Fitting a nanobody to Sm D3

A strand edge presents backbone groups that need hydrogen-bond partners, while exposed nonpolar side chains need shelter from water. This site on small nuclear ribonucleoprotein Sm D3, from Peronosporaceae, poses both problems, with a strand lying beside a short, greasy helix. None of these binders has been made or assayed; all structures and outcomes are computed.

Target: VGIPTILLHDGEGTIVSIEMKTGETYRGLLDETEDNMNCVMRDAVRTDMNGNTTQVEQVYLRGSQILFIVFPD

Starting nanobody: QVQLQESGGGLVQPGGSLRLSCIASGRTSTIDAMGWFRQVPGKERTFVSGIIWDTGIEYYVNSVKGRFTISRDRAKNTVYLQMNSLKPEDTAVYYCAADDGPRDVDYWGQGTQVTVSS

In silico complex, binder last:
Amino acid sequence: VGIPTILLHDGEGTIVSIEMKTGETYRGLLDETEDNMNCVMRDAVRTDMNGNTTQVEQVYLRGSQILFIVFPD
Amino acid sequence: QVQLQESGGGLVQPGGSLRLSCIASGRTSTIDAMGWFRQVPGKERTFVSGIIWDTGIEYYVNSVKGRFTISRDRAKNTVYLQMNSLKPEDTAVYYCAADDGPRDVDYWGQGTQVTVSS
């Protein structure tokens, strides 16, 4: 049982923030995770680099494009 | 098979900074993640921050995001935790951890004390 695997799977069903290498941030429900760090988020708010927000019902994020993930305590 | 050696703990005033280091040695080729946990006496160890070795994806808990930064030096098999804007509630023993996914084993360091007190 590894650090990243436990955190990613244990985070399913919680509200997390994910920052992408391209600069946008998604905050929403972490619905599904894959061992290669790909994620599905639901009911997310996308914030671009200028601070503009967009509601996103579902988004698939590729692990290779993720910069960091912030979990609730 | 893998040994983790922490350093950098100490006593610091609130608002101060510390940098923790953890060097992995031994059979490290299958380590796929490293990170930091902390423990206050009487409580379970809790996750602080981690990093995926190959991709560099960083993980943080909300209470430290923006104040702590994890990084790694792959050539030195070393992970760092830069701790800024330290608060008394950050006081704990900080443990380095490494995940060896292929061997289904976790490794732990001996811990380094961080004390934030006026």

Numbering is sequential along each chain and follows no antibody scheme. At the start, binder residues 58 to 62 pair with the backbone of target L67, I69 and F71, while CDR3 lies near the target's N-terminus. Each candidate mutates the template, meaning the best binder so far, and is compared with it.

1. G35K/D99L changes CDR1 G35, which grazes target I3, and CDR3 D99, which rests on target G2. Predicted affinity falls steeply, and the template stays. No reliable bound pose emerges, so contacts offer no explanation. A lysine may be hard to fit where glycine was, but either mutation could be responsible.

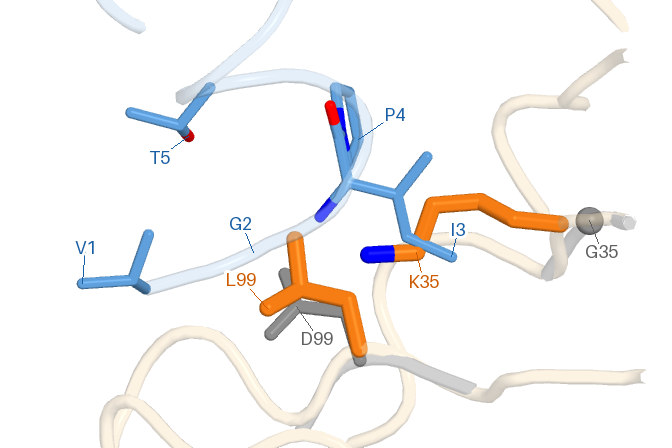
G35K/D99L overlaid on the earlier pose near target V1 to T5, with old side chains gray, new ones orange and target residues blue. These views use one predicted model apiece and draw its polar contacts as dashes; the text counts only contacts that most of the models share.

2. Y59F removes the hydroxyl from a CDR2 ring lying against target P4, L7, M37, I69 and F71. Predicted binding improves greatly, and this becomes the template. F59 keeps target M37, I69 and F71. With no contacts added, the likely benefit is that a polar group no longer gives up water to sit among nonpolar side chains.

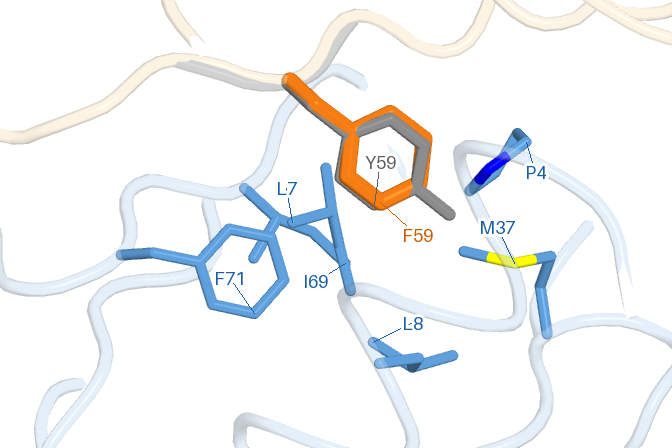
Y59F with target P4, L7, L8, M37, I69 and F71.

3. I52M/D104M alters CDR2 I52, which contacts target P4 and M37, and CDR3 D104, which brushes target V1 and I6. The candidate is expected to be a roughly equivalent binder and is set aside. M52 keeps only target P4, while M104 settles against target V1. A loss and a gain may cancel, or neither may matter much.

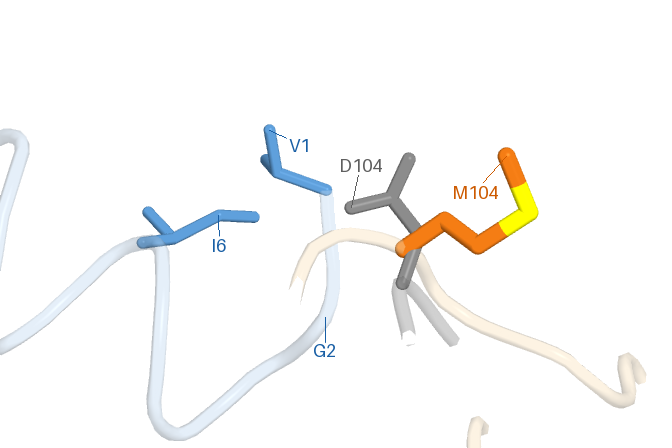
D104M with target V1, G2 and I6.

4. M34V/R103M replaces CDR1 M34, in slight contact with target I3, and CDR3 R103, whose backbone hydrogen-bonds to that of target G2. The computed comparison comes out about even, leaving the template unchanged. V34 still grazes target I3, and M103 loses the bond, only skimming target G2 and I6. That bond appears dispensable here.

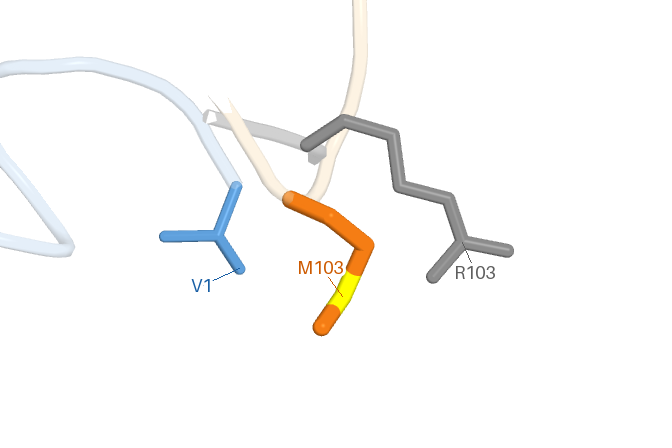
R103M with target V1.

5. D104E lengthens the acidic side chain that brushes target V1 and I6. Predicted association is on par with the template, which is retained. E104 leans on target V1, and binder V105 gains a backbone hydrogen bond to the same residue. Contacts with a chain end may be worth little because it tends to be mobile.

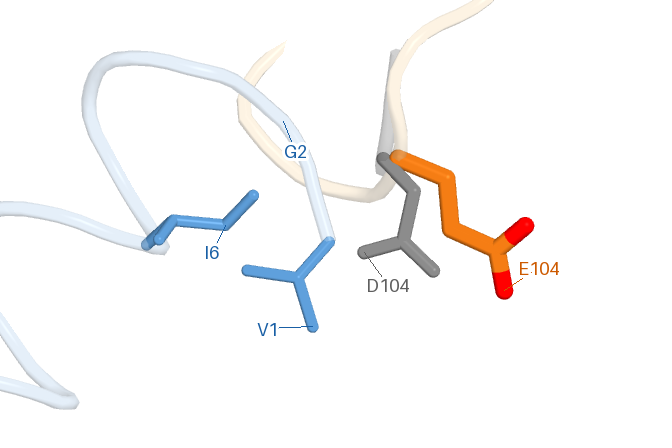
D104E with target V1, G2 and I6.

6. A33S/E58M changes CDR1 A33, which sits against target P4, and CDR2 E58, which pairs through its backbone with target L67 and I69. Computed affinity is improved, and both mutations are carried forward. S33 keeps its contact and adds a hydrogen bond to the backbone of target I3. M58 preserves the pairing and lies against target L67, plausibly a better neighbor for methionine than for a carboxylate. Either mutation could supply the gain.

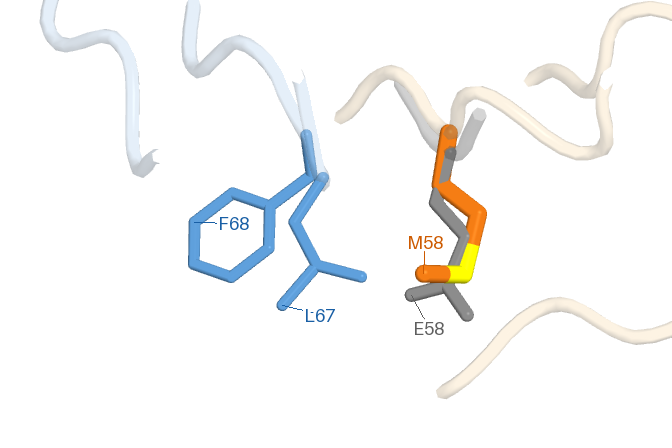
E58M with target L67 and F68.

7. P102V/D104E acts on CDR3, where P102 lightly touches target V1, G2 and T5, and D104 now rests on target I6. Predicted affinity holds about steady, so the template stands. V102 grazes only target V1, E104 skims target V1 and I6, and binder S33 loses its hydrogen bond. Neither that bond nor this stretch of loop seems decisive.

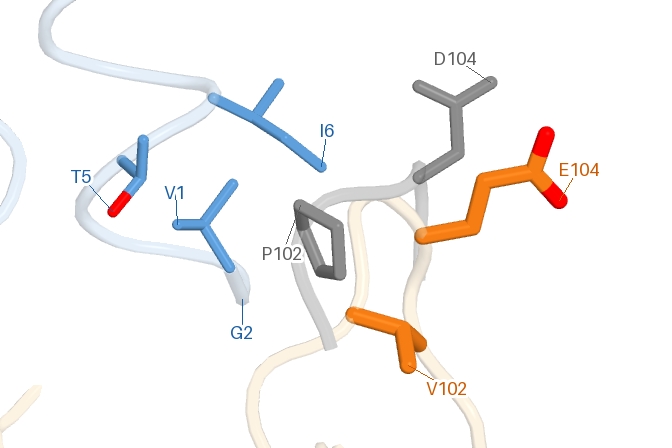
P102V/D104E with target V1, G2, T5 and I6.

8. M58E/F59Y restores two starting residues, replacing M58, which contacts target L67 and pairs with the strand, and F59, which contacts target M37, I69 and F71. Modelled binding suffers badly, and the candidate is dropped. E58 loses both its packing and its backbone bond with target L67, keeping the bond to target I69. Y59 adds target P4 but returns a hydroxyl to nonpolar surroundings, consistent with the penalty inferred in candidate 2.

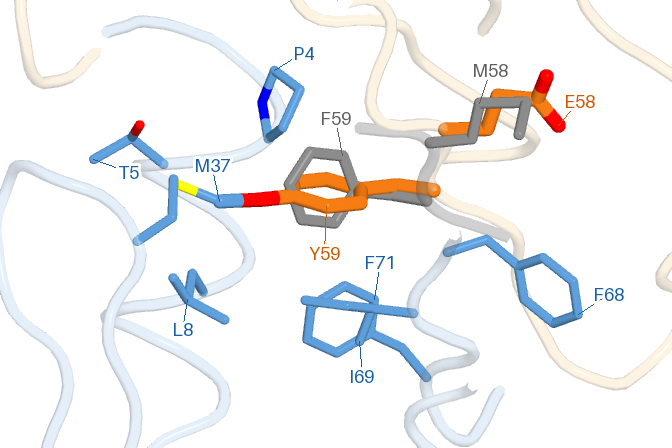
M58E/F59Y with target P4, L8, M37, F68, I69 and F71.

9. F59Y/D99N adds a hydroxyl to the ring contacting target M37, I69 and F71, and neutralizes D99, which now touches target G2 and I3 and hydrogen-bonds to the latter's backbone. This is predicted to be a far inferior binder, and the template remains. Y59 additionally reaches target P4 and L8, while N99 keeps only its contact with target G2. Both the hydroxyl and the lost bond may cost something.

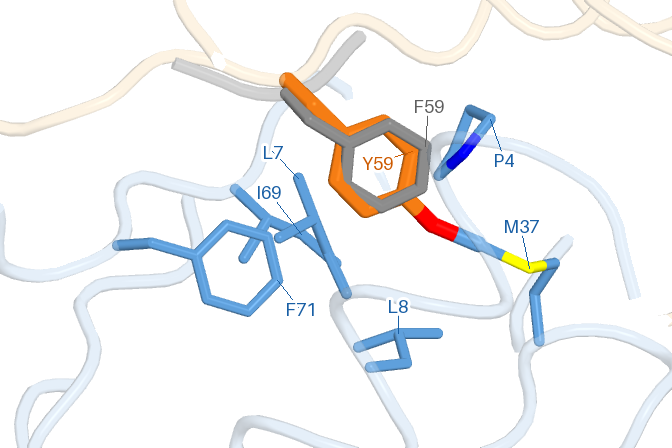
F59Y with target P4, L7, L8, M37, I69 and F71.

10. S29F puts an aromatic ring at a CDR1 position with no stable target contact. The prediction shows little difference, and the mutation is not kept. F29 finds no partner either, and a nonpolar ring presumably earns nothing without a surface to cover. Binder D99 loses its packing and hydrogen bond with target I3, at no evident cost.

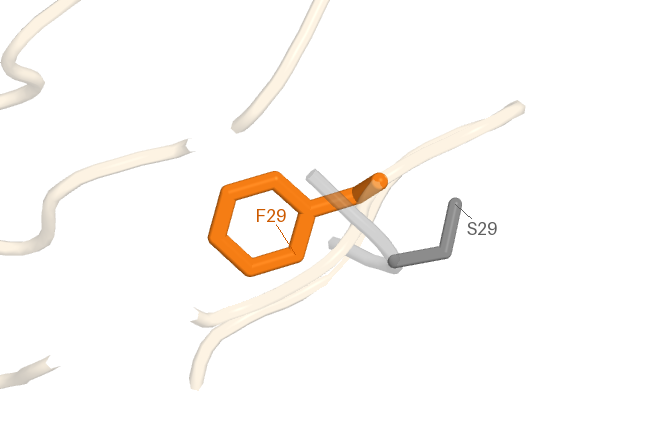
S29F, with no target residue near enough to draw.

11. M58D/F59L shortens the side chains that contact target L67 and target M37, I69 and F71, respectively. Association is predicted to be disfavored relative to the template, which stays. D58 maintains the backbone pairing but gives up packing on target L67. L59 touches target P4, L7, I69 and F71 but misses M37. Reduced nonpolar coverage at either position could explain the decline.

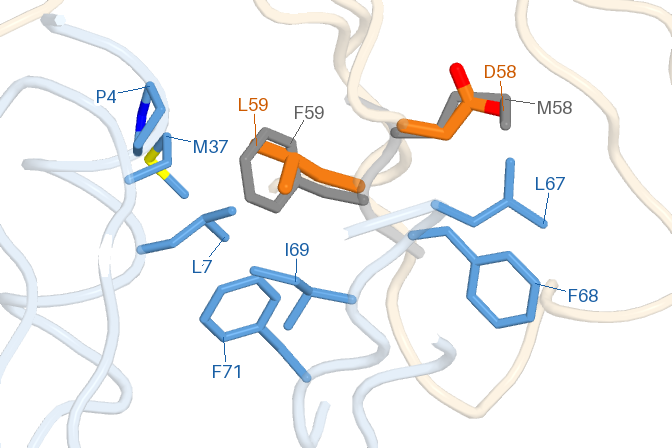
M58D/F59L with target P4, L7, M37, L67, F68, I69 and F71.

12. F59W/G101F enlarges the ring against target M37, I69 and F71, and replaces a CDR3 glycine that grazes target V1 and G2. Computed affinity is severely compromised, and neither mutation is kept. W59 adds target P4 and L8, while F101 has no lasting contact. The indole may crowd the pocket or bury its polar NH, or the loop may need glycine's flexibility.

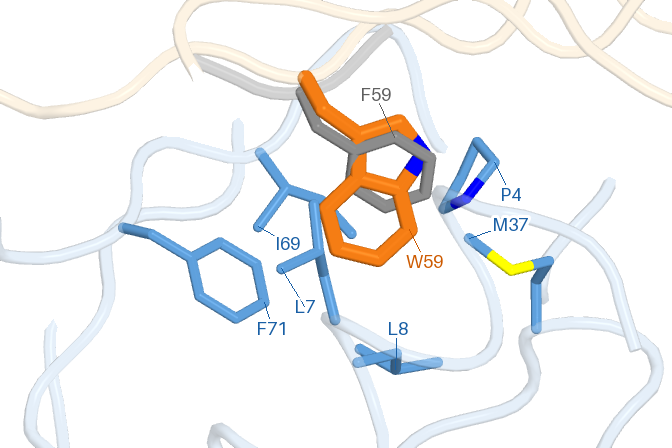
F59W with target P4, L7, L8, M37, I69 and F71.

13. G50S/T55S changes two CDR2 residues, neither in steady contact with the target. Predicted affinity rises, making this the new template. S50 lightly touches target I3 and L7, S55 stays clear of the target, and binder S33 loses its hydrogen bond. Serine 50 might fill a small gap or steady the backbone, but these contacts explain little and neither mutation is tried alone.

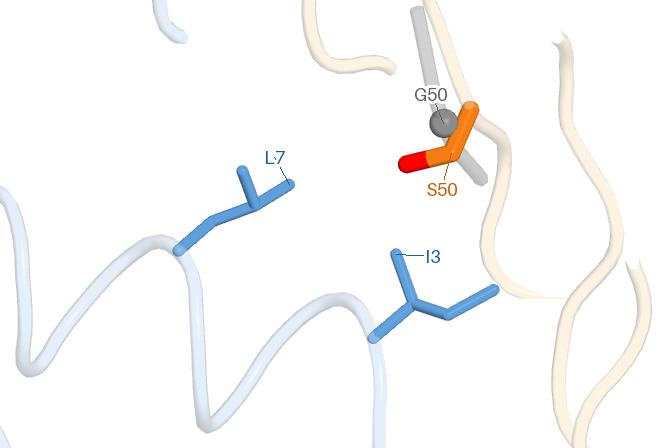
G50S with target I3 and L7.

14. I52Y swaps a branched side chain lying on target P4 and M37 for a phenol. Predicted binding suffers, so the template keeps isoleucine. Y52 touches the same pair, but binder D99 loses the hydrogen bond it makes in this template to the backbone of target G2. The larger side chain may nudge the target's N-terminal helix away from CDR3.

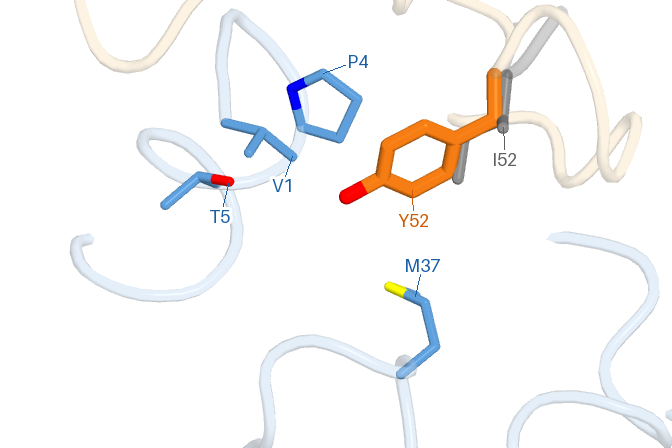
I52Y with target V1, P4, T5 and M37.

15. I52L/D99Y changes the isoleucine on target P4 and M37, and the aspartate that contacts and hydrogen-bonds to target G2 and I3. The candidate is expected to prove an inferior binder and is discarded. L52 keeps both partners, while Y99 lies against target V1 and G2 and bonds to the V1 backbone instead. Binder F37, I57 and D104 gain contacts, but binder D32, F59 and G101 lose their links to target V1, L7 and G2, respectively. The rearrangement suggests a less suitable seat for the helix, with the responsible mutation unresolved.

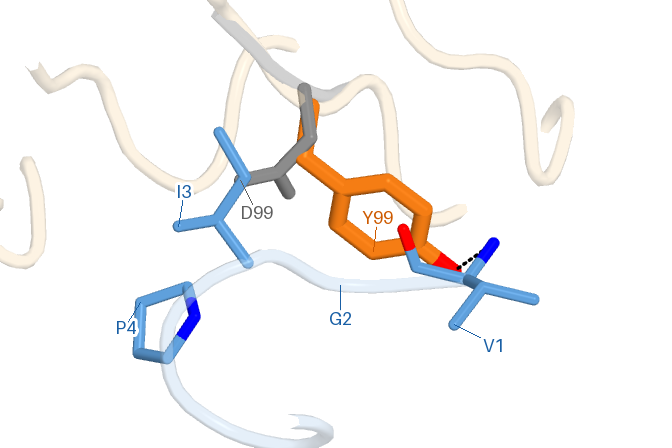
D99Y with target V1, G2, I3 and P4.

16. I52F places a ring without a hydroxyl where isoleucine contacts target P4 and M37. The computed comparison favors the template, which is retained. F52 keeps both contacts, but binder D32 loses target V1, binder F59 loses target L7, and binder D99 loses its bond to target G2. Since tyrosine also does worse, ring bulk is a likelier cause than polarity.

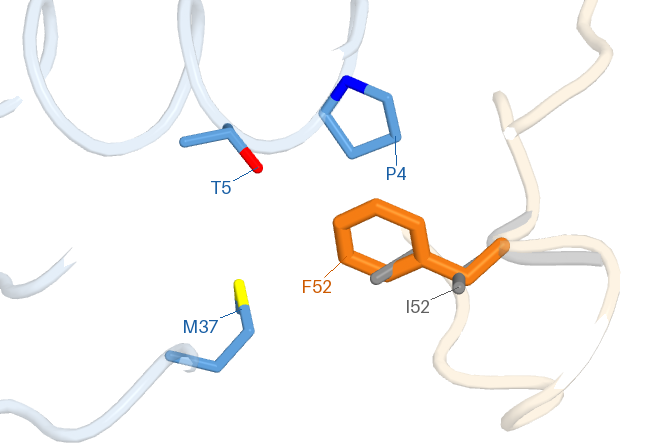
I52F with target P4, T5 and M37.

17. F59Y alone adds a hydroxyl to the ring that now contacts target P4, L7, M37, I69 and F71. Association is predicted to be strongly disfavored, and the template stays. Y59 trades target M37 for L8, binder I57 also loses target M37, and binder D99 picks up target V1. This isolates the hydroxyl's effect, supporting the inference that the pocket accommodates it poorly.

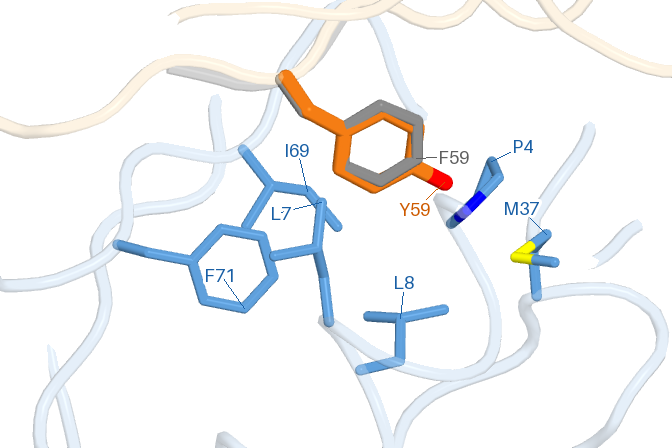
F59Y with target P4, L7, L8, M37, I69 and F71.

The best design overall is candidate 13, carrying A33S/G50S/T55S/E58M/Y59F. It is predicted to bind far better than the starting nanobody, with a confidently modelled interface.

Final nanobody: QVQLQESGGGLVQPGGSLRLSCIASGRTSTIDSMGWFRQVPGKERTFVSSIIWDSGIMFYVNSVKGRFTISRDRAKNTVYLQMNSLKPEDTAVYYCAADDGPRDVDYWGQGTQVTVSS

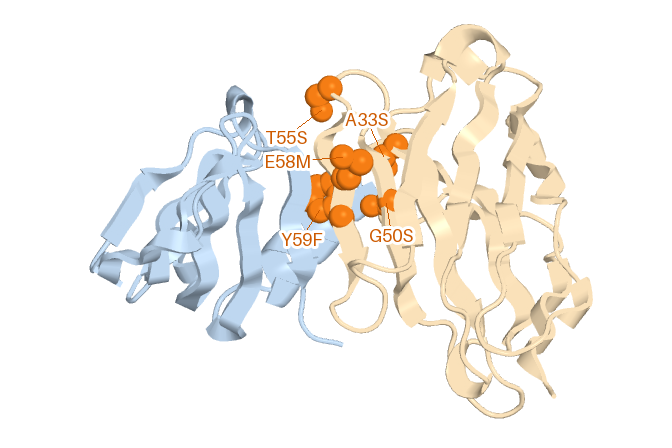
The final complex, with the target pale blue, the binder pale orange and side chains that differ from the start as orange spheres.

For this target, the predictions favor a binder that pairs residues 58, 60 and 62 with the backbone of target L67, I69 and F71 and covers the adjoining nonpolar surface. The clearest preference is phenylalanine at binder position 59, among target P4, L7, M37, I69 and F71. Tyrosine is costly there, and leucine and tryptophan, each tried only alongside another mutation, also appear in poorer candidates.

At binder position 52, the predictions favor isoleucine over aromatic rings. Methionine at 58 and serines at 33, 50 and 55 belong to favorable pairs whose individual contributions are unknown. Binder D99 and G101, which hydrogen-bond to the target's N-terminal backbone, are prudent to keep, as is G35, although none is mutated alone. Changes tried at binder positions 29, 34 and 102 to 104 offer little. Above all, the predictions favor keeping a hydroxyl off the ring at 59, even when it brings extra contacts.